Interviewer: The target is a universal stress protein from Halobacteria, with this sequence: MERVLSVIEYNDRSKEMVREAGEIAAAIGAELVVLHVTSEEEFHDNQEQLNDSLASDTTMYSVEKAQEGAKQYAHDQSIELLGDLNVDVTPAGALGERRDEILSVANDHGCDFIFITGQKRSPTGKAIFGDDAQSIILNFDGSVVVRTK

The starting minibinder is: SITIDLGGNVTATIERLDDDEDDDLPRYLVIVTIHDDDDDDDDDDDNQLVVVINAPESQLLNIRFPRIGGLPFPVIR

Folding the sequences together gives this model.
Amino acid sequence: MERVLSVIEYNDRSKEMVREAGEIAAAIGAELVVLHVTSEEEFHDNQEQLNDSLASDTTMYSVEKAQEGAKQYAHDQSIELLGDLNVDVTPAGALGERRDEILSVANDHGCDFIFITGQKRSPTGKAIFGDDAQSIILNFDGSVVVRTK
Amino acid sequence: SITIDLGGNVTATIERLDDDEDDDLPRYLVIVTIHDDDDDDDDDDDNQLVVVINAPESQLLNIRFPRIGGLPFPVIR
């Protein structure tokens, strides 16, 4: 069974891409993994905001909670973006370096395609992408789809 | 590299990724550019879909660009 990984972020561009990935997965009979990666910086910012805001109800914001939150976001977006498609969707969440976590999740789920957003490419020259997209293209054994808008 | 006019303001460019000719499966960068004529902004643009394909060069002759979900997505038969 072919599997497609698509990476959901907070912006509209990634949401459009995830919808497109779902349509492709449905058309080829593949399963779709929807991943959100919480960055280390976002994780630490979230910890600081909770510590600064909470005086009376302290909940430990752990690595596991961040991963669960990322997975919940992917799940909620999957319902909103993909609920009318005939495709099996698996939400996933991760915490860490975006490029590393995308590769790890794609490999763990046996994905054949990775859909990511990337930086606008120069009209000439090969492989001029942002650091994450370039690294994923070079290190993933399957197909990588980069949407630049 | 090869540029293919797909119609509908869509072009595809196929570039060999760098090249380490020692690998058994070459990598090709397939860049699908969707030019938006309705956009009056000079900055387009360009809605691009970039797909890396690991395939022998001979299989590129079978590449097609069906529209899947509104995307001209490169597939090899």

Designer: All structures and effects here come from comparing computed predictions, and none is measured.

Interviewer: What do the binder edits Asp44→Lys and Gly69→His do?

Designer: Predicted affinity is essentially unchanged, so the starting design remains the current lead. Both are loop positions. Lys44 finds no stable partner, while His69 rests against target Glu23, and binder Leu71 loses its contact with target Glu20.

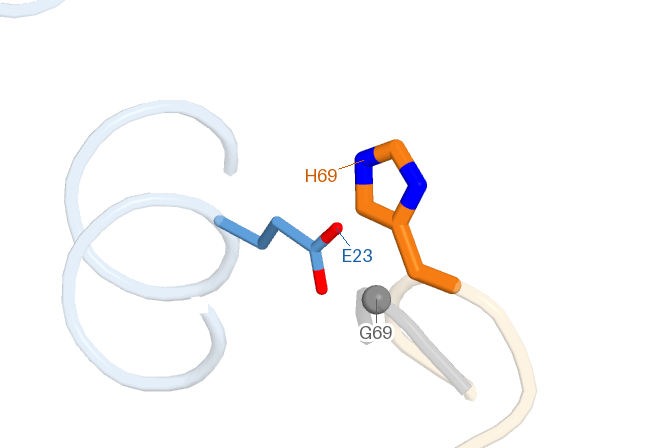
Gly69→His beside target Glu23, with the old side chain gray, the new one orange and target residues blue. Throughout, dashed lines are the polar contacts of just the one model drawn; the text counts only contacts that most of the models share.

Interviewer: And Asp46→Leu with Ile53→Met?

Designer: Predicted binding is much stronger, and this becomes the current lead. In the binder's loop, Asp46 only grazes the target, whereas Leu46 makes a backbone hydrogen bond to target Thr148. Binder Asp45 also gains contact with target Lys149. Position 53, on strand 4, has no lasting contact before or after, but the two edits' contributions cannot be separated.

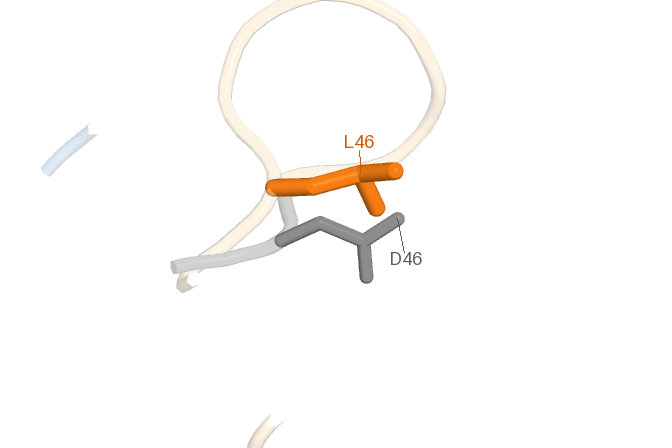
Asp46→Leu, with no target residue near enough to draw.

Interviewer: What about Asp40→Glu?

Designer: The predicted effect is neutral, and the edit is dropped. Neither acid engages the target from this loop position.

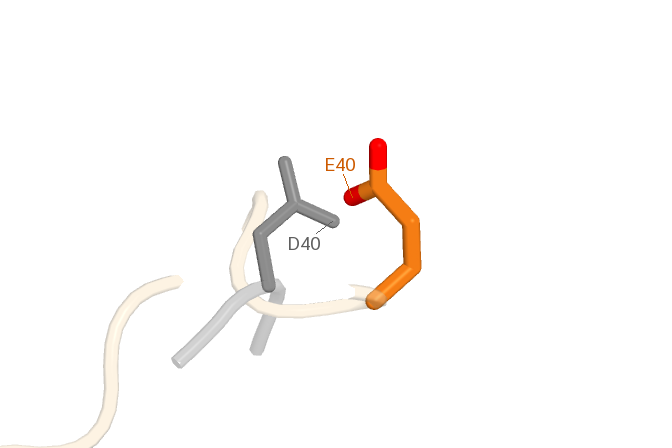
Asp40→Glu, with no target residue in range.

Interviewer: And Asp43→Glu?

Designer: Predicted affinity increases, so Glu43 joins the current lead. It has no stable target contact, and neither does Asp43, but binder Gln48 gains a hydrogen bond to target Lys120, which binder Val50 now touches too. The longer side chain may act indirectly, through the loop's shape.

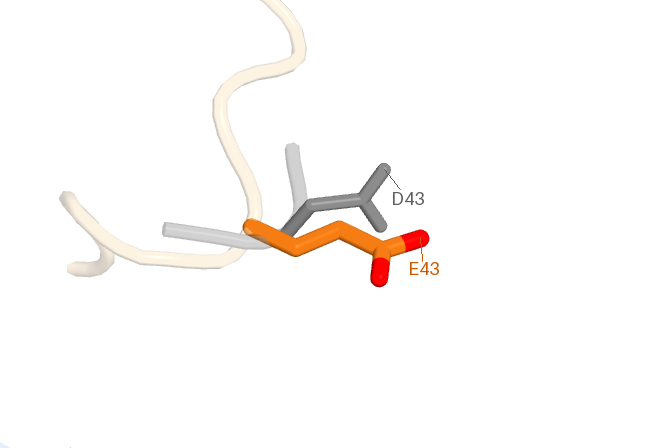
Asp43→Glu, with no target residue close enough to show.

Interviewer: How do Glu15→Ala and Leu29→Met fare?

Designer: The pair is computed to be favorable and is carried forward. On binder strand 3, Leu29 lies against target Phe129, while the longer, flexible methionine reaches target Ala127 as well. Position 15, on strand 2, only skims the target either way. Binder Arg27 also gains hydrogen bonds to the target backbone at Phe140 and Gly142. Better packing is a plausible reason, though neither edit is isolated.

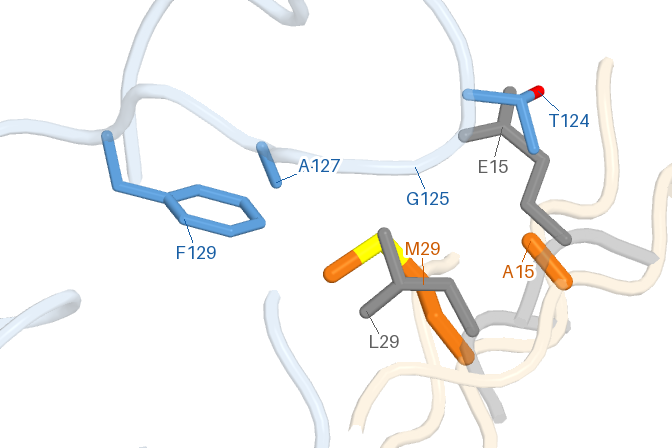
Leu29→Met and Glu15→Ala near target Thr124, Gly125, Ala127 and Phe129.

Interviewer: What does Asn47→Asp change?

Designer: Predicted binding stays about level, so Asn47 remains. On strand 4, its hydrogen bond to target Arg147 becomes a salt bridge, but binder Met29 and Leu49 each lose some packing, which may offset the charge pairing.

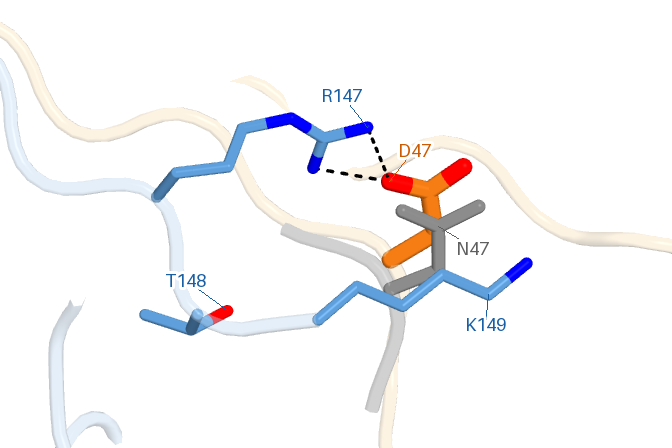
Asn47→Asp with target Arg147, Thr148 and Lys149.

Interviewer: What of Leu71→Thr with Ile76→Val?

Designer: Predicted affinity decreases sharply. Binder Leu71 reaches from a loop to lie against Glu20 on a target helix, which the shorter, more polar threonine hardly reaches. Position 76 has no steady partner either way. Binder Arg27 also loses its bond to target Gly142. Neither edit is kept.

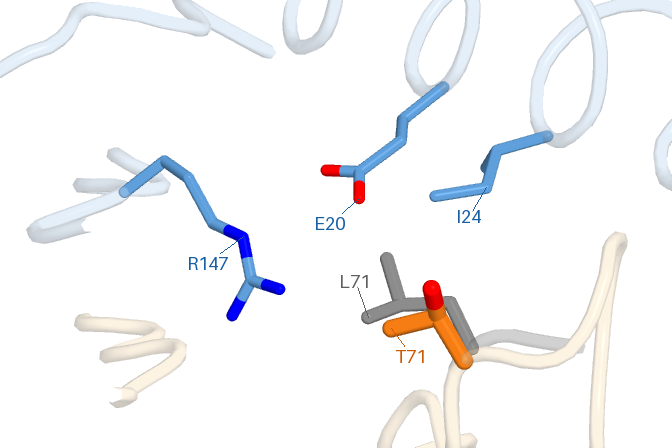
Leu71→Thr near target Glu20, Ile24 and Arg147.

Interviewer: And Gly8→Asp?

Designer: It is computed to be neutral and is left out. Neither residue makes a lasting target contact from this loop.

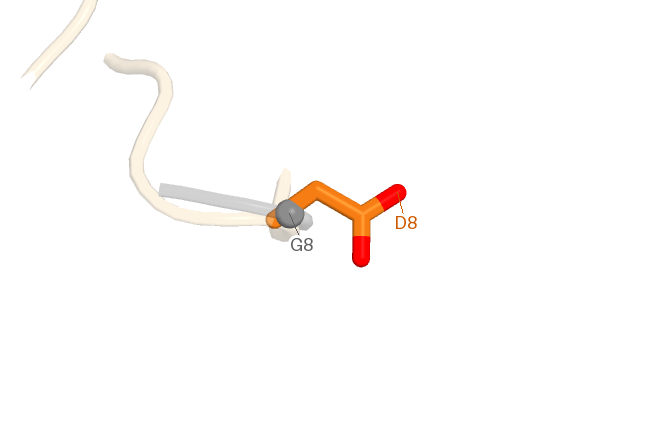
Gly8→Asp, with no target residue nearby to draw.

Interviewer: How about a candidate with Leu17→Tyr and Asn47→Asp?

Designer: Predicted binding is weaker, so the current lead stands. Unlike leucine, Tyr17 reaches from its loop to target Ile137, and Asp47 again pairs with target Arg147. Meanwhile, binder Arg27 trades its backbone partners, target Phe140 and Gly142, for Leu138.

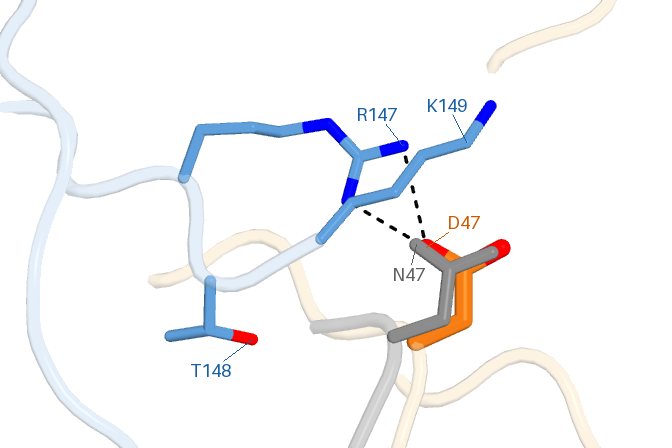
Asn47→Asp beside target Arg147, Thr148 and Lys149.

Interviewer: And Leu17→Tyr alone?

Designer: The predicted effect is negative, and Leu17 stays. The ring adds contacts with target Phe129 and Ile137, but binder Arg27 makes the same trade. I infer that the bulkier residue redirects the arginine, costing more than the new packing supplies.

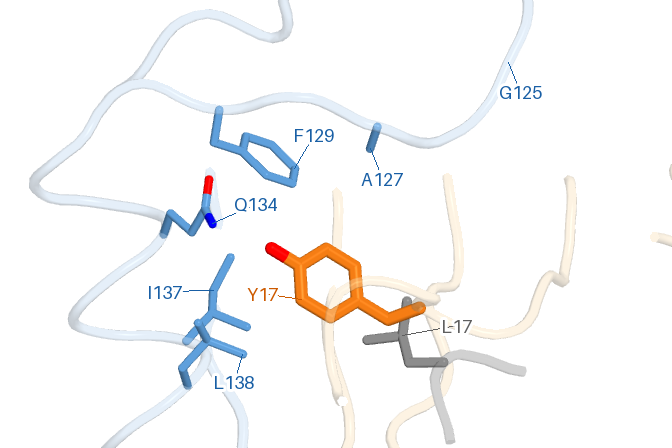
Leu17→Tyr among target residues including Phe129, Ile137 and Leu138.

Interviewer: What does Leu71→Thr do by itself?

Designer: It is computed to be strongly unfavorable and is discarded. Contact with target Glu20 fades again, suggesting that leucine's size and shape matter. That contact is unlikely to be the whole reason, since the first candidate loses it without a penalty.

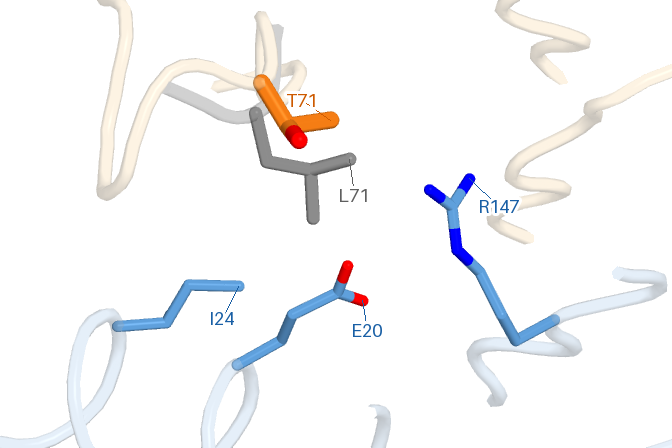
Leu71→Thr with target Glu20, Ile24 and Arg147.

Interviewer: What happens with Val32→Ile and Asn54→Pro?

Designer: Predicted affinity decreases, and both are dropped. Position 32, on strand 3, remains without a stable partner. On strand 4, Asn54 brushes target Asp141, whereas Pro54 settles against target Gly142, and binder Arg27 loses its bonds to target Phe140 and Gly142. Proline's rigid ring may disturb this corner, though the edits are not separated.

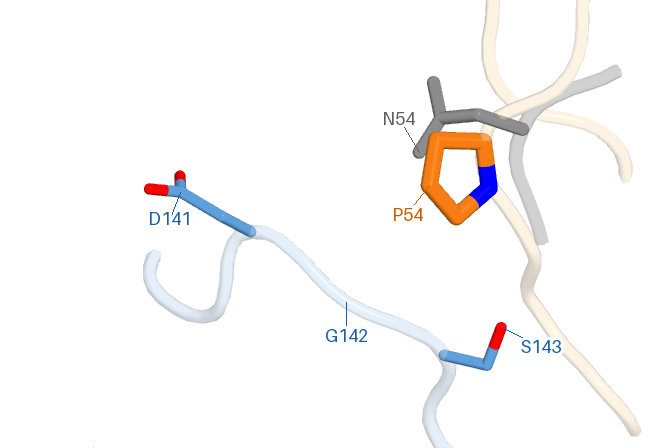
Asn54→Pro near target Asp141, Gly142 and Ser143.

Interviewer: And Ala15→Glu with Gln48→Ile?

Designer: Predicted binding is far weaker, so the current lead holds. The binder sits differently. Gln48, on strand 4, pairs its backbone with target Thr148, but Ile48 pairs with target Val146 and leans on Lys120 and Phe129. This suggests that the strand slips along its partner. Glu15 makes only glancing contacts.

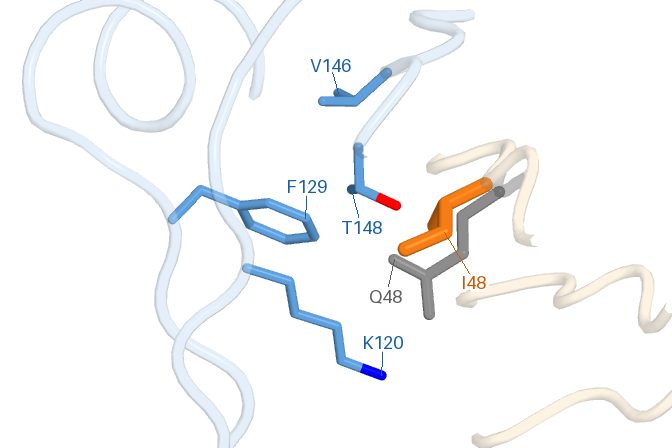
Gln48→Ile, with the old binder laid onto the new pose, near target Lys120, Phe129, Val146 and Thr148.

Interviewer: What about Val50→Glu and Gly69→Leu?

Designer: The predicted effect is strongly negative, and neither is retained. The binder cannot be placed reliably, so the new contacts are unknown. In the current lead, Gly69 only skims target Glu23, while Val50, on strand 4, touches target Phe129 and pairs backbones with target Val146. A charge in that hydrophobic spot is a plausible cause, but Leu69 may contribute.

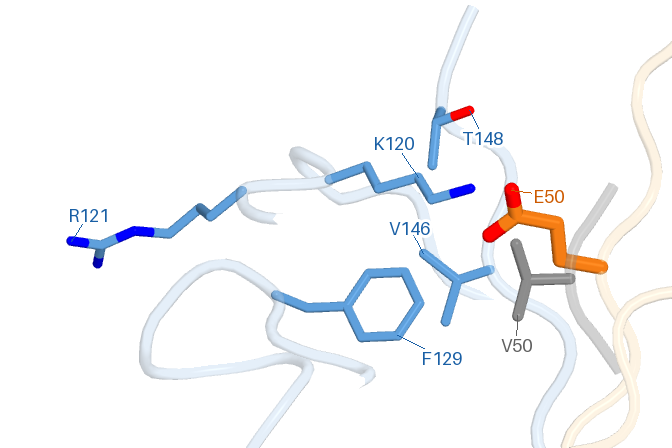
Val50→Glu with target Lys120, Arg121, Phe129, Val146 and Thr148.

Interviewer: How does Ala15→Glu fare with Leu46→Glu?

Designer: Predicted affinity hardly moves, leaving the current lead in place. Glu15 grazes target Gly125 as alanine does, and Glu46 preserves the backbone bond to target Thr148. Position 46 therefore seems not to require a hydrophobic side chain.

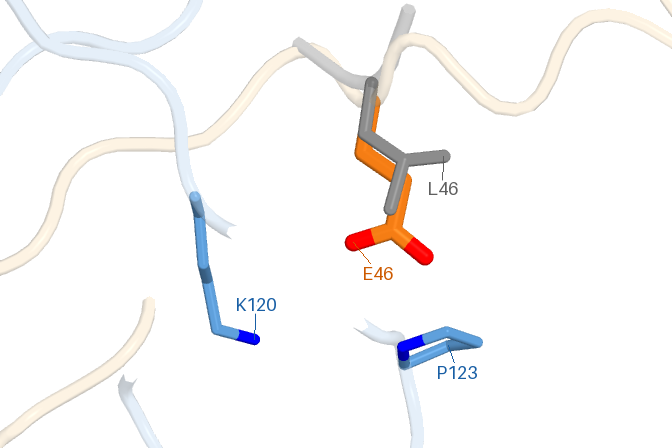
Leu46→Glu near target Lys120 and Pro123.

Interviewer: And Gly69→Arg with Leu71→Ile?

Designer: This candidate is computed to be highly unfavorable and is set aside. Arg69 gains packing against target Glu23, and Ile71 still meets target Glu20. Binder Arg27 loses its bond to target Gly142, but the local contacts do not explain so large a drop.

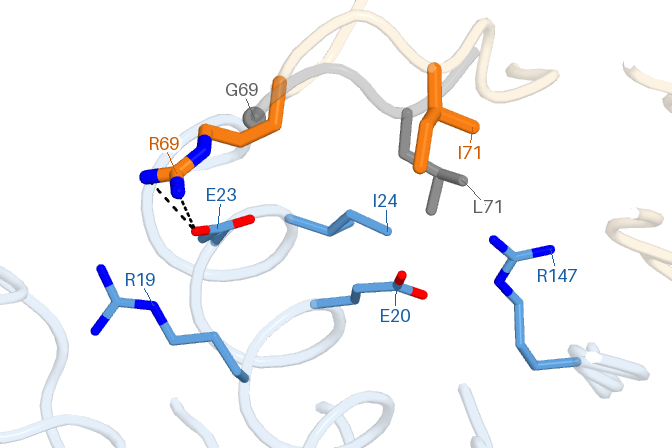
Leu71→Ile and Gly69→Arg near target Arg19, Glu20, Glu23, Ile24 and Arg147.

Interviewer: What about Met29→Ile with Leu71→Ile?

Designer: Predicted affinity decreases steeply, so neither is adopted. Ile29 holds target Phe129 but loses Ala127, while Ile71 keeps target Glu20. Isoleucine, like threonine, branches next to the backbone, which may suit position 71 poorly, although Leu71→Ile never appears alone.

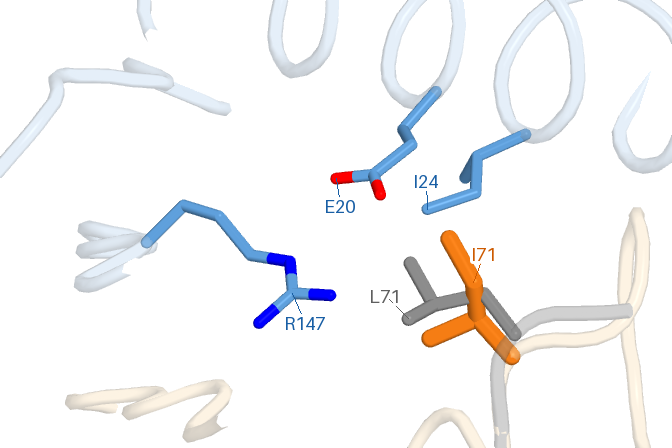
Leu71→Ile beside target Glu20, Ile24 and Arg147.

Interviewer: Which design is best overall?

Designer: The one carrying Glu15→Ala, Leu29→Met, Asp43→Glu, Asp46→Leu and Ile53→Met. Its predicted binding is much stronger than the starting design's, and its interface is modelled with confidence. Its sequence is: SITIDLGGNVTATIARLDDDEDDDLPRYMVIVTIHDDDDDDDEDDLNQLVVVMNAPESQLLNIRFPRIGGLPFPVIR

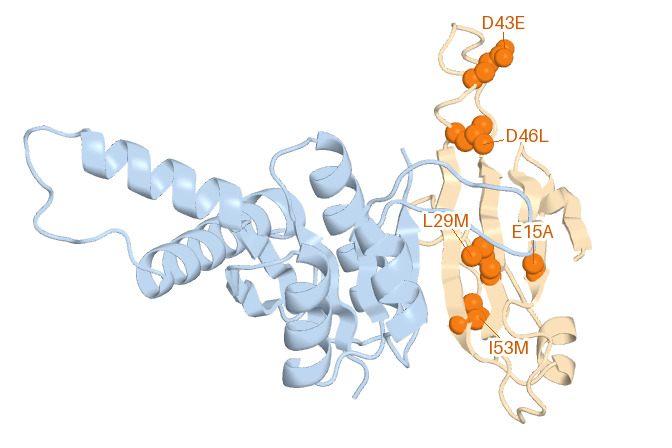
The final complex, with the target pale blue, the binder pale orange and side chains that differ from the start as orange spheres.

Interviewer: What does this target want from a binder?

Designer: The predictions favor a strand paired with the target's own, joining the backbones of binder Gln48, Val50 and Val52 to target Thr148, Val146 and Val144, with a further backbone bond from binder position 46. Hydrophobic side chains at binder positions 49 to 52 cover target Val145, Phe129 and Ile137, and Met29 extends that patch to target Ala127. From a loop, binder Ile68, Leu71 and Phe73 lay nonpolar groups against the target helix around Glu20 and Ile24, with leucine preferred at 71.

Polar residues frame this core. Binder Arg27 bonds to the target backbone at Ile137, Phe140 and Gly142, binder Asn47 bonds to target Arg147, and binder Asp36 and Asp45 form salt bridges with target Lys149 and Arg13.

In the binder, the predictions disfavor threonine at 71 and tyrosine at 17. On the weaker evidence of paired edits, they also argue against isoleucine at 48 or 71, a charge at 50 and proline at 54. They favor preserving the strand pairing and binder Arg27's hydrogen bonds over adding contacts that displace them.